# Shaping a minibinder against peptide deformylase

The target is a peptide deformylase from the Parcubacteria group, an enzyme that removes the formyl group from newly made proteins. The site combines an exposed strand with neighbouring loops and a helix near the target's C-terminus.

Target sequence: MPLITGATTDILLKQTERVKDPLAKEIQTLLPEMIETMHKEKGVGLAAPQINLSLRLAVAEVDGEALYLINPEITSYSQEKILFEEGCLSLPGEFFPIIRSEEVTVRYQNEKGLPKKLRATGLLAIVIQHEVDHLDGILIANRYQKQQKQKHKPLNKKYDRLA

Starting binder sequence: MNFLYEKFKEFGNKPVLIIWVDNVEEALEKLEKYKKYKNVIVFIDDEEELEKAKEELPKKLEPRKVKFFGEKDL

Co-folded model of the target and the binder:
């Protein structure tokens, strides 16, 4: 499927619509197409807005394990952070150092429509936060700009979940 | 945030774990818990504990690149 690119492209900057029925034919047909697109583009994650669909749906693959994130919601963020250089398939050739939580808990529906809860760490946690950002209309370029503006404020360990 | 980005460059643009602890004992506990991370920034609020960590811990933690800072460094 063709990728949507550009830091100012409207569909990449919008909140997505919830998937009403994960088991609907159009969703079940879409899931393997998203995995195939992610593999062809040599990505480790892909969100539906990147293929011109404003749906709360993403896929990820870390260490050969496919993950289907339907209607995901991150419910907790670790205090521990990782500073990591991220790329984005919708921002070709651009890379940004981004601060992410080292661990997140995400609630979602899987490819069978079943509710799941996952505690992810490290690279998987980074990918999940990146893809959920896409579903919230947030690009790594936006994250980097926000983090640059905060550079004159000290971190507050009690209340600062993202630097 | 320029501080953290400058440290990222000093770590060769490799991933850097950032943790916040109250004292040296907690620092060692977290560093063991997160031993898979070779590049770590540790923030310690207490100045006395921070100086103790800076003087005593880096050599003990080699080859891990672990650096200790306080709130005033930000």
């Amino acid at each position: 499927m063709p990728l949507i690119t550009g830091a100012t492209t409207d569909i990449l900057l919008k909140q997505t619509e919830r998937v009403k029925d994960p088991l609907a034919k159009e969703i079940q047909t879409l899931l393997p197409e998203m995995i195939e697109t992610m593999h062809k583009e040599k990505g480790v994650g892909l969100a539906a807005p990147q293929i011109n669909l404003s749906l709360r749906l993403a896929v990820a693959e870390v260490d050969g394990e496919a993950l289907y994130l339907i209607n995901p919601e991150i419910t907790s963020y670790s205090q521990e952070k990782i500073l990591f250089e991220e790329g984005c398939l919708s921002l070709p050739g651009e890379f940004f150092p981004i601060i992410r939580s080292e661990e997140v808990t995400v609630r979602y529906q899987n490819e069978k429509g079943l509710p799941k809860k996952l505690r992810a760490t490290g690279l998987l946690a980074i990918v999940i936060q990146h893809e959920v950002d896409h579903l919230d209309g947030i690009l790594i370029a936006n994250r980097y700009q926000k983090q640059q503006k905060q550079k004159h404020k000290p971190l507050n360990k009690k209340y600062d979940r993202l630097a | 945030m320029n501080f953290l980005y400058e440290k990222f460059k000093e770590f060769g643009n490799k991933p850097v774990l950032i943790i916040w602890v109250d004292n040296v004992e907690e620092a060692l506990e977290k560093l063991e818990k997160y031993k898979k991370y070779k590049n770590v920034i540790v923030f310690i609020d207490d100045e006395e504990e921070l100086e103790k960590a800076k003087e005593e811990l880096p050599k003990k933690l080699e080859p891990r690149k672990v650096k200790f800072f306080g709130e005033k460094d930000l």

The binder has 74 residues, and every residue numbered above 74 here belongs to the target. At the start, the binder's Val16 and Ile18 form backbone hydrogen bonds with the target's Leu83 and Lys81, pairing strand with strand. The binder's first helix rests on the surface around Leu83 and Pro97, while its Lys30, Tyr34 and Tyr37 face the acidic patch of Glu80 and Glu102. All structures and binding outcomes here are computed, not measured.

## Met1→Phe

The binder's N-terminal Met1 lies against target Ile99, Gln147 and Lys151, with a backbone hydrogen bond to Lys151. What does phenylalanine here mean for binding?

Predicted binding is reduced, so Met1 stays. Phe1 keeps Ile99 and Gln147 and reaches Tyr144, but loses Lys151. The new packing may not repay the lost hydrogen bond.

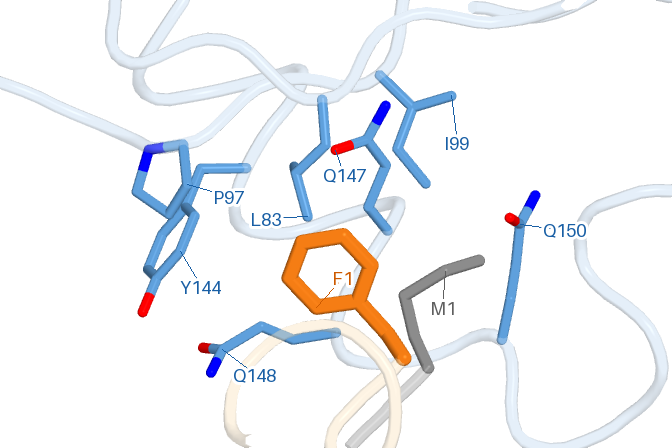
Met1→Phe near target Ile99, Tyr144 and Gln147, with the old side chain gray, the new one orange and target residues blue. In every panel, a dashed line is a polar contact in that particular model; the text goes by what most predictions agree on, which may be fewer bonds.

## Ile18→Val, Lys30→Arg and Leu74→Ile

Ile18, in the first strand, rests against target Lys81. Lys30, in the second helix, forms a salt bridge with Glu80, and the terminal Leu74 touches Pro154. Which way does affinity move?

Downward, by prediction, and the mutations are discarded. Arg30 keeps the salt bridge and Ile74 shifts to His152 and Leu155. Val18 retains the backbone bond to Lys81 but not the packing, a plausible cost, though no mutation is tested alone.

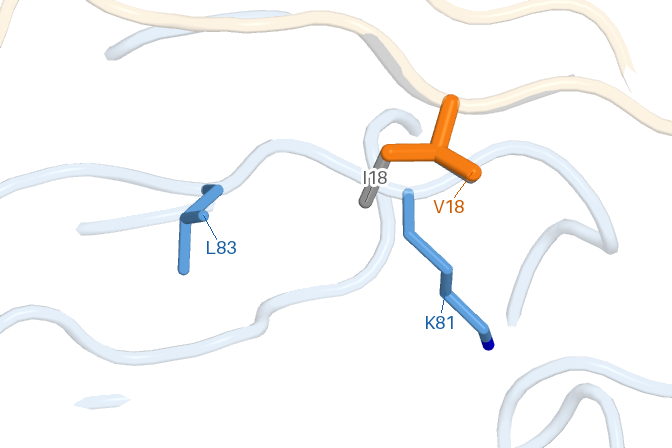
Ile18→Val beside target Lys81 and Leu83.

## Ile18→Phe and Asp22→Leu

Ile18 holds target Lys81 through backbone bonding and packing, while the loop residue Asp22 pairs with Lys157. Would you keep this design or drop it?

Drop it; predicted binding suffers greatly. The binder has no reliable modelled placement, so its contacts cannot be read. A bulky ring might crowd the paired strands, and leucine cannot form a salt bridge.

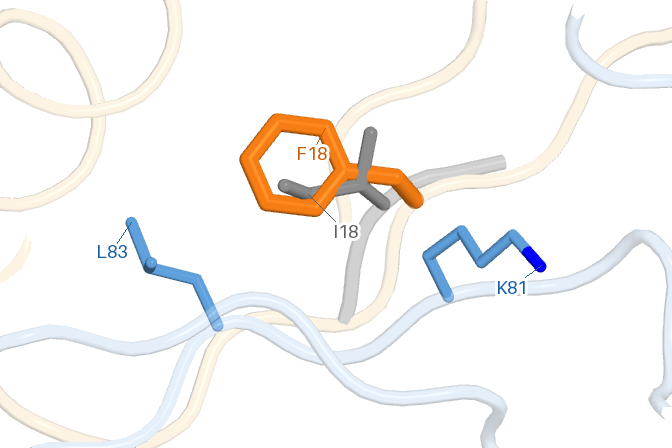
Ile18→Phe with target Lys81 and Leu83.

## Lys67→Glu

Lys67 sits in the binder's third strand and has no lasting contact with the target. How does reversing its charge affect binding?

Predicted binding is enhanced, making this the best design so far, and Glu67 is carried forward. It has no steady target partner either, and Tyr34 loses its hydrogen bond to target Glu80. The contacts do not explain the gain.

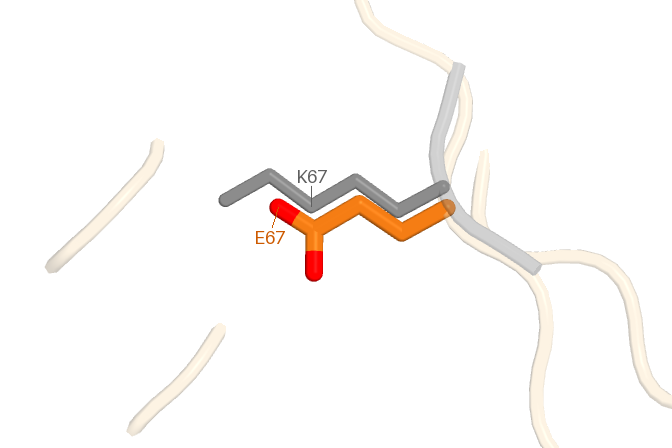
Lys67→Glu, with no target residue close enough to draw.

## Phe8→Leu

Phe8, in the first helix, nestles against target Leu83, Phe84, Glu85 and Pro97. In which direction does leucine shift affinity?

Sharply downward in the prediction, so Phe8 stays. Leu8 still meets Leu83 and Pro97 but no longer reaches Phe84 or Glu85. Being hydrophobic seems insufficient here: the broad, flat ring probably covers a surface that a smaller, branched side chain cannot.

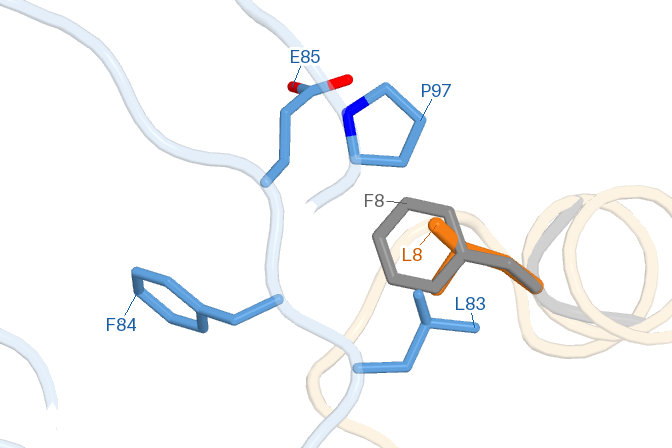
Phe8→Leu among target Leu83, Phe84, Glu85 and Pro97.

## Lys30→Tyr and Phe43→Gln

Lys30 pairs its positive charge with target Glu80, while Phe43, in the second strand, has no stable target contact. Is this design worth keeping?

No; binding is expected to suffer badly. Tyr30 only grazes Glu80, and Gln43 gains a hydrogen bond to the backbone of Leu155. Elsewhere, Met1 loses its packing with Ile99, as does Tyr34 with Glu102. The missing salt bridge is one likely cause, but replacing Phe43 could also unsettle the binder's fold.

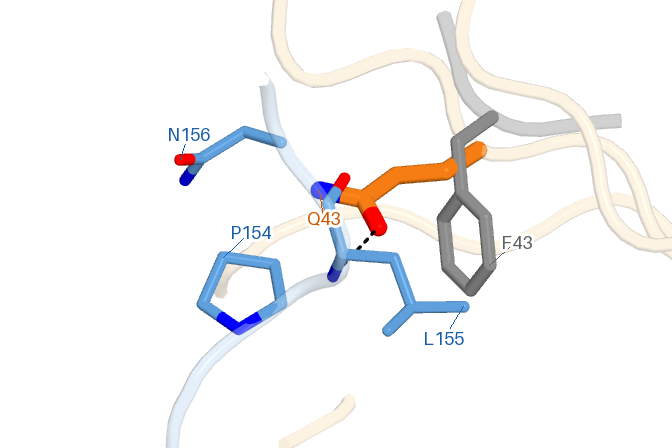
Phe43→Gln near target Pro154, Leu155 and Asn156.

## Leu17→Phe, Ile18→Thr and Ile19→Glu

These consecutive residues of the first strand lie against target Glu102, Lys81 and Glu80, respectively. What happens to binding when all three change?

Predicted binding is greatly reduced, and the design is set aside. No trustworthy arrangement of the complex emerges. Glu19 would put a negative charge beside Glu80, so repulsion is a reasonable suspect, though the other mutations may share the blame.

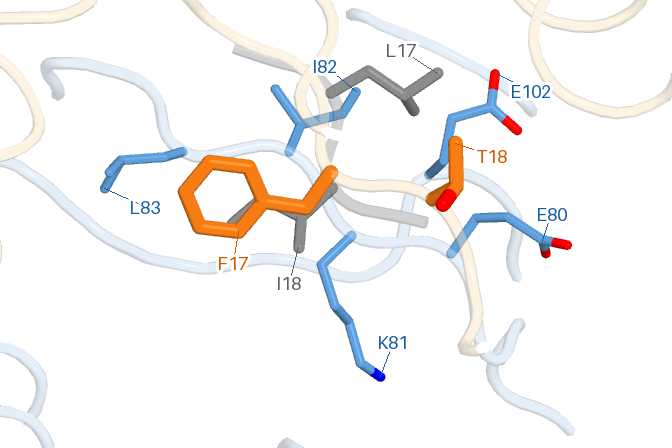
Leu17→Phe and Ile18→Thr, laid onto the earlier design's pose, near target Glu80, Lys81 and Glu102.

## Lys54→Arg

Lys54, in the third helix, makes no persistent contact with the target. Where does arginine take affinity?

In neither direction; predicted affinity is about the same, and Lys54 stays. Arg54 preserves the charge and likewise finds no target partner. Tyr34 regains its hydrogen bond to Glu80, without evident benefit.

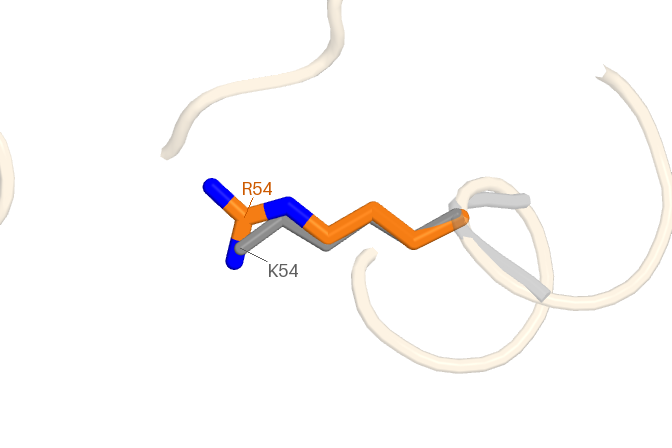
Lys54→Arg, with no target residue near enough to show.

## Lys36→Tyr

The loop residue Lys36 only brushes target Glu102 and Thr121. Would you keep a tyrosine here?

It hardly matters; computed binding is little changed, and Lys36 is retained. Tyr36 makes no steady target contact, which suggests a peripheral position. The bond from Tyr34 to Glu80 reappears here too.

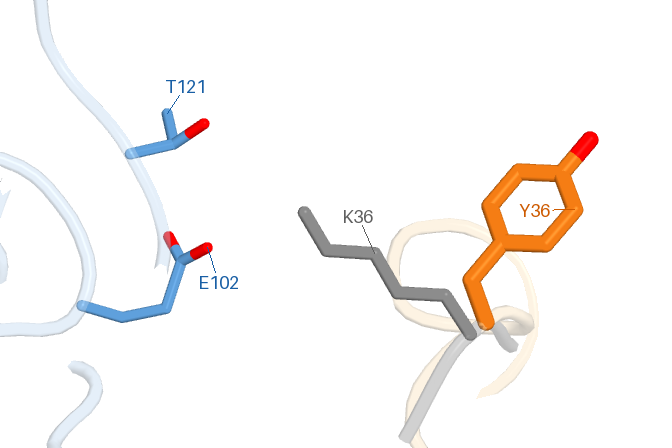
Lys36→Tyr near target Glu102 and Thr121.

## Tyr5→Phe, Pro15→Leu and Val16→Ala

Tyr5, in the first helix, sits against target Leu83, Pro97, Tyr144 and Gln148. Pro15 touches Phe84 just before the first strand, where Val16 bonds to the backbone of Leu83. What is the consequence for binding?

Predicted binding is much reduced, so none of the mutations is kept. Yet Phe5 and Ala16 preserve those contacts, and Leu15 adds Ile82, leaving the loss unexplained by contacts. Proline's rigidity, valine's preference for strands or tyrosine's hydroxyl could each matter.

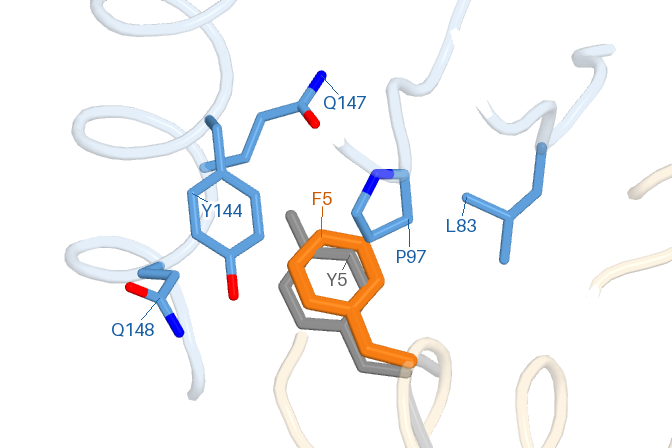
Tyr5→Phe among target Leu83, Pro97, Tyr144, Gln147 and Gln148.

## Leu17→Phe

Leu17, which leans on target Glu102 from the first strand, now changes alone. Which way does affinity shift?

Downward; it is predicted to drop, and Leu17 stays. Phe17 touches both Glu80 and Glu102, Lys30 gains a hydrogen bond to Gln79, and Leu74 meets Lys153. Extra contact need not help, perhaps because the ring screens acidic groups from water without offering them a polar partner.

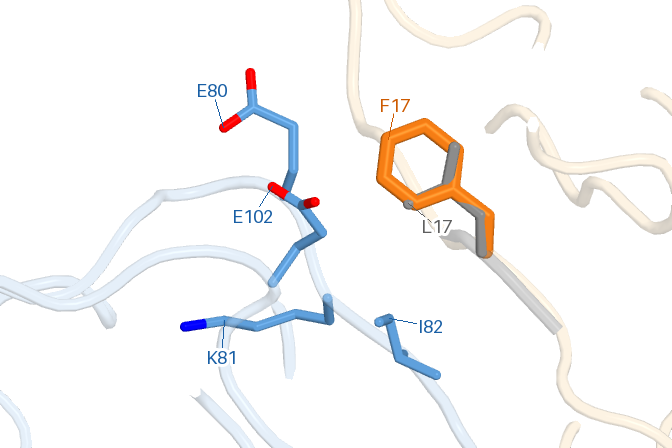
Leu17→Phe beside target Glu80, Lys81, Ile82 and Glu102.

## Leu17→Ile

Isoleucine matches Leu17 in size but branches closer to the backbone. Would you accept it at this contact with target Glu102?

Drop it; modelled binding suffers. Ile17 only skims Glu80, Lys81, Ile82 and Glu102, although Tyr34 recovers its bond to Glu80. Together with the phenylalanine result, this suggests that leucine's particular shape suits the position.

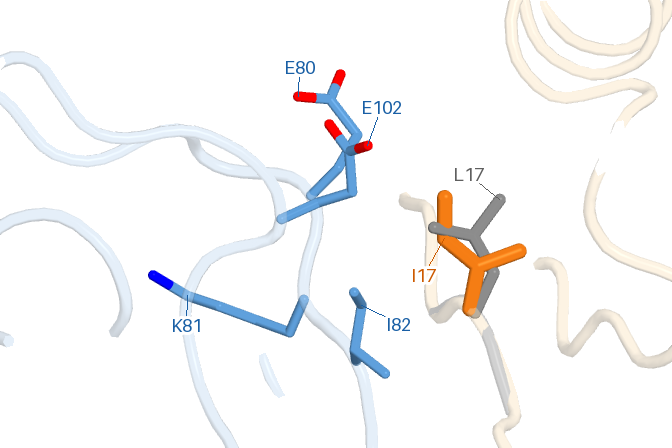
Leu17→Ile beside target Glu80, Lys81, Ile82 and Glu102.

## Lys14→Ile, Pro15→Phe and Trp20→Ser

In the loop, Lys14 grazes target Leu83 and Pro15 meets Phe84. Trp20, in the first strand, spreads across Gln79, Lys81, Leu155, Asn156 and Arg161. How does binding respond?

It is predicted to weaken greatly, and the design is dropped. Ile14 still only grazes Leu83, Phe15 adds Ile82, Leu123 and Ile126, and Ser20 keeps just a faint touch on Leu155. Losing tryptophan's broad ring may outweigh the contacts gained here and elsewhere, though removing Pro15 could also contribute.

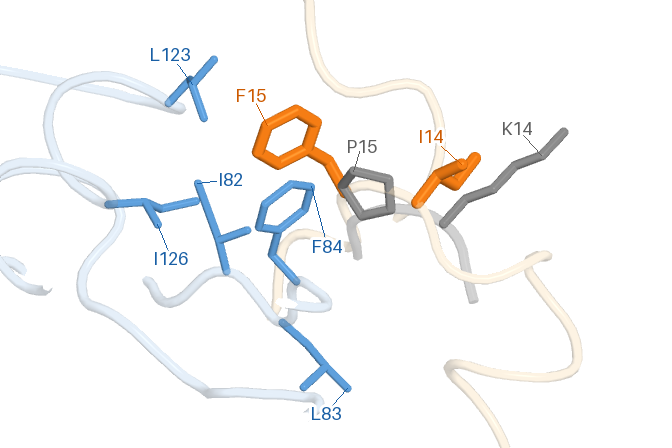
Pro15→Phe and Lys14→Ile near target Ile82, Leu83, Phe84, Leu123 and Ile126.

## Asn13→Gly, Tyr34→Arg and Leu74→Gln

Among these loop residues, Tyr34 lies against target Glu80 and Glu102, while Asn13 and Leu74 lightly touch Glu85 and His152, respectively. In which direction does affinity go?

Upward; it is predicted to rise, and all three mutations enter the best design so far. Arg34 forms salt bridges with Glu80 and Glu102, while Lys30 gains packing against Glu80 and a hydrogen bond to Gln79. Gly13 has no steady contact, and Gln74 merely brushes Lys153. Matching the acidic patch with a positive charge is the likeliest explanation, although Arg34 is not tested alone.

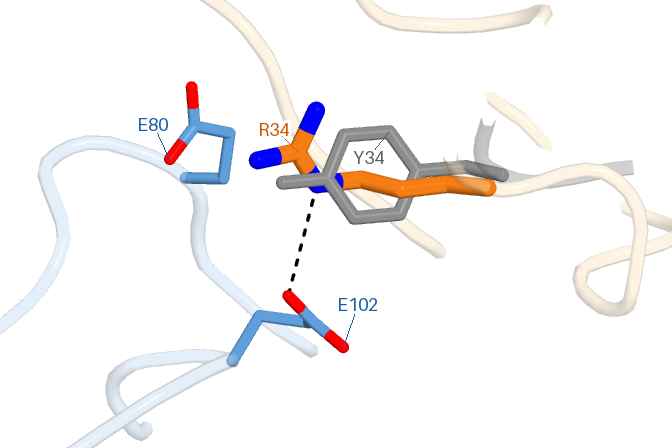
Tyr34→Arg with target Glu80 and Glu102.

## Met1→Phe in the Arg34 background

Met1 now rests against target Ile99, Gln147 and His152. Would you keep phenylalanine in this setting?

No; predicted binding suffers again. Phe1 adds Pro97, Tyr144 and Gln148, but Tyr5 loses its packing against Leu83. The new ring may compete for surface that Tyr5 already uses well.

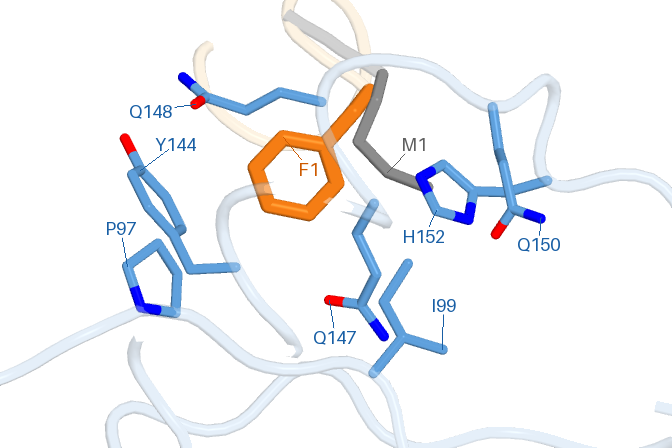
Met1→Phe near target Pro97, Ile99, Tyr144, Gln147, Gln148 and His152.

## Val40→Ile

Val40, in the second strand, has no regular target contact. What does a slightly larger side chain do to binding?

Predicted binding is essentially unaltered, and Val40 stays. Ile40 does not engage the target either, and the packing that Trp20 gains with Gln79 brings no clear advantage.

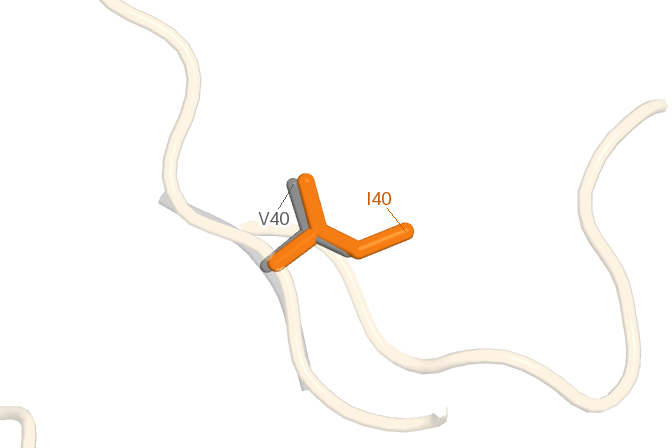
Val40→Ile, with no target residue within drawing range.

## Phe3→Tyr

Phe3 belongs to the first helix but has no sustained contact with the target. Which way does an added hydroxyl push affinity?

Neither way; expected affinity is about unchanged, so Phe3 remains. Tyr3 also lacks a steady partner, which probably leaves the hydroxyl little to contribute.

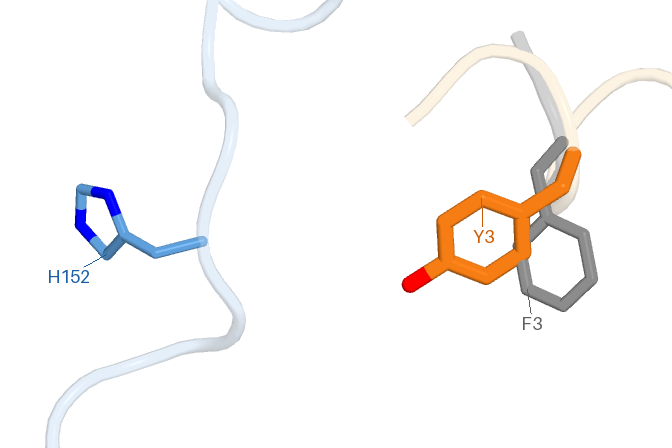
Phe3→Tyr near target His152.

## Asp45→Glu and Gly70→Asn

Both positions lie in loops. Asp45 currently forms a salt bridge with target Lys153, while Gly70 has no stable target contact. Would you keep this design or drop it?

Keep it; predicted binding improves, and both mutations are carried forward. Neither Glu45 nor Asn70 holds a steady target contact, and the salt bridge disappears. The contacts do not account for the improvement, and neither mutation can be credited alone.

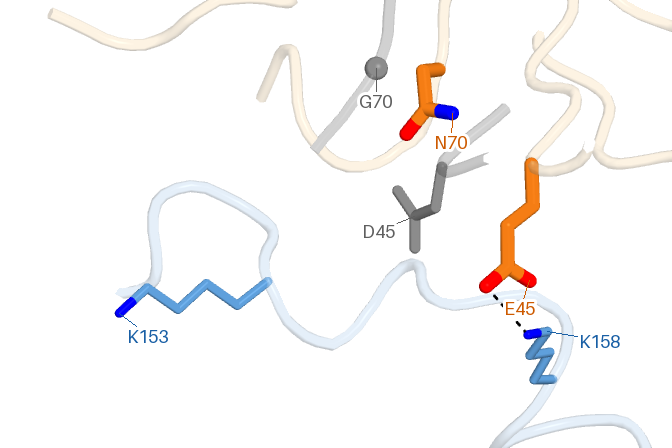
Asp45→Glu and Gly70→Asn with target Lys153 and Lys158.

## The final design

The best design overall carries Asn13→Gly, Tyr34→Arg, Asp45→Glu, Lys67→Glu, Gly70→Asn and Leu74→Gln. It is predicted to bind far better than the start, and its interface is modelled with confidence.

Final binder sequence: MNFLYEKFKEFGGKPVLIIWVDNVEEALEKLEKRKKYKNVIVFIEDEEELEKAKEELPKKLEPRKVEFFNEKDQ

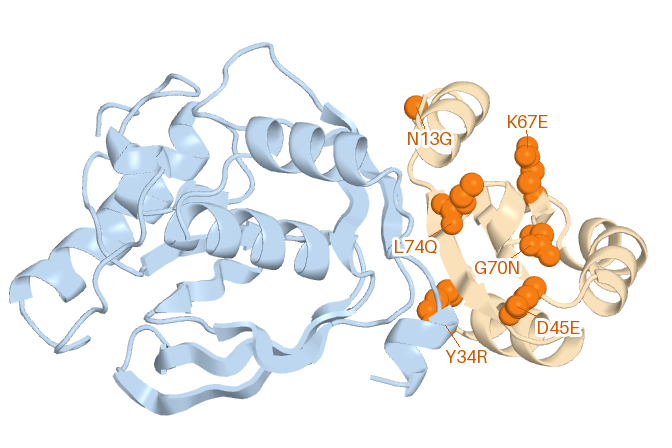
The whole final complex, with the target pale blue, the binder pale orange and the side chains that differ from the start as orange spheres.

## What this target wants from a binder

The predictions favor a binder strand paired with the target's, with Val16 and Ile18 bonding to the backbones of Leu83 and Lys81. Around these bonds they favor leucine at 17, isoleucine at 18 and 19, Pro15 against Phe84, and the large Trp20 against Gln79 and Lys81. Of these positions, only 17 is tested alone.

On the first helix, they favor aromatic rings. Phe8 spans target Leu83, Phe84, Glu85 and Pro97, while Tyr5 packs against Leu83, Pro97, Tyr144 and Gln148 and hydrogen-bonds to Gln147. At the acidic patch, they favor positive and hydrogen-bonding side chains: Lys30 at Glu80, Arg34 at Glu80 and Glu102, and Tyr37 at Glu102. In the final model, the binder's Glu26 also pairs with Lys157, and Leu4 rests on His152.

The predictions argue against shrinking Phe8 to leucine, placing phenylalanine at 1 or 17, or changing the branching at 17. Less directly, they warn against removing Trp20, Pro15 or the charge at 30, and against putting an acid beside target Glu80. They favor fitting shape and complementary charge over simply adding contacts, although some predicted gains arise at positions where the contacts offer no explanation.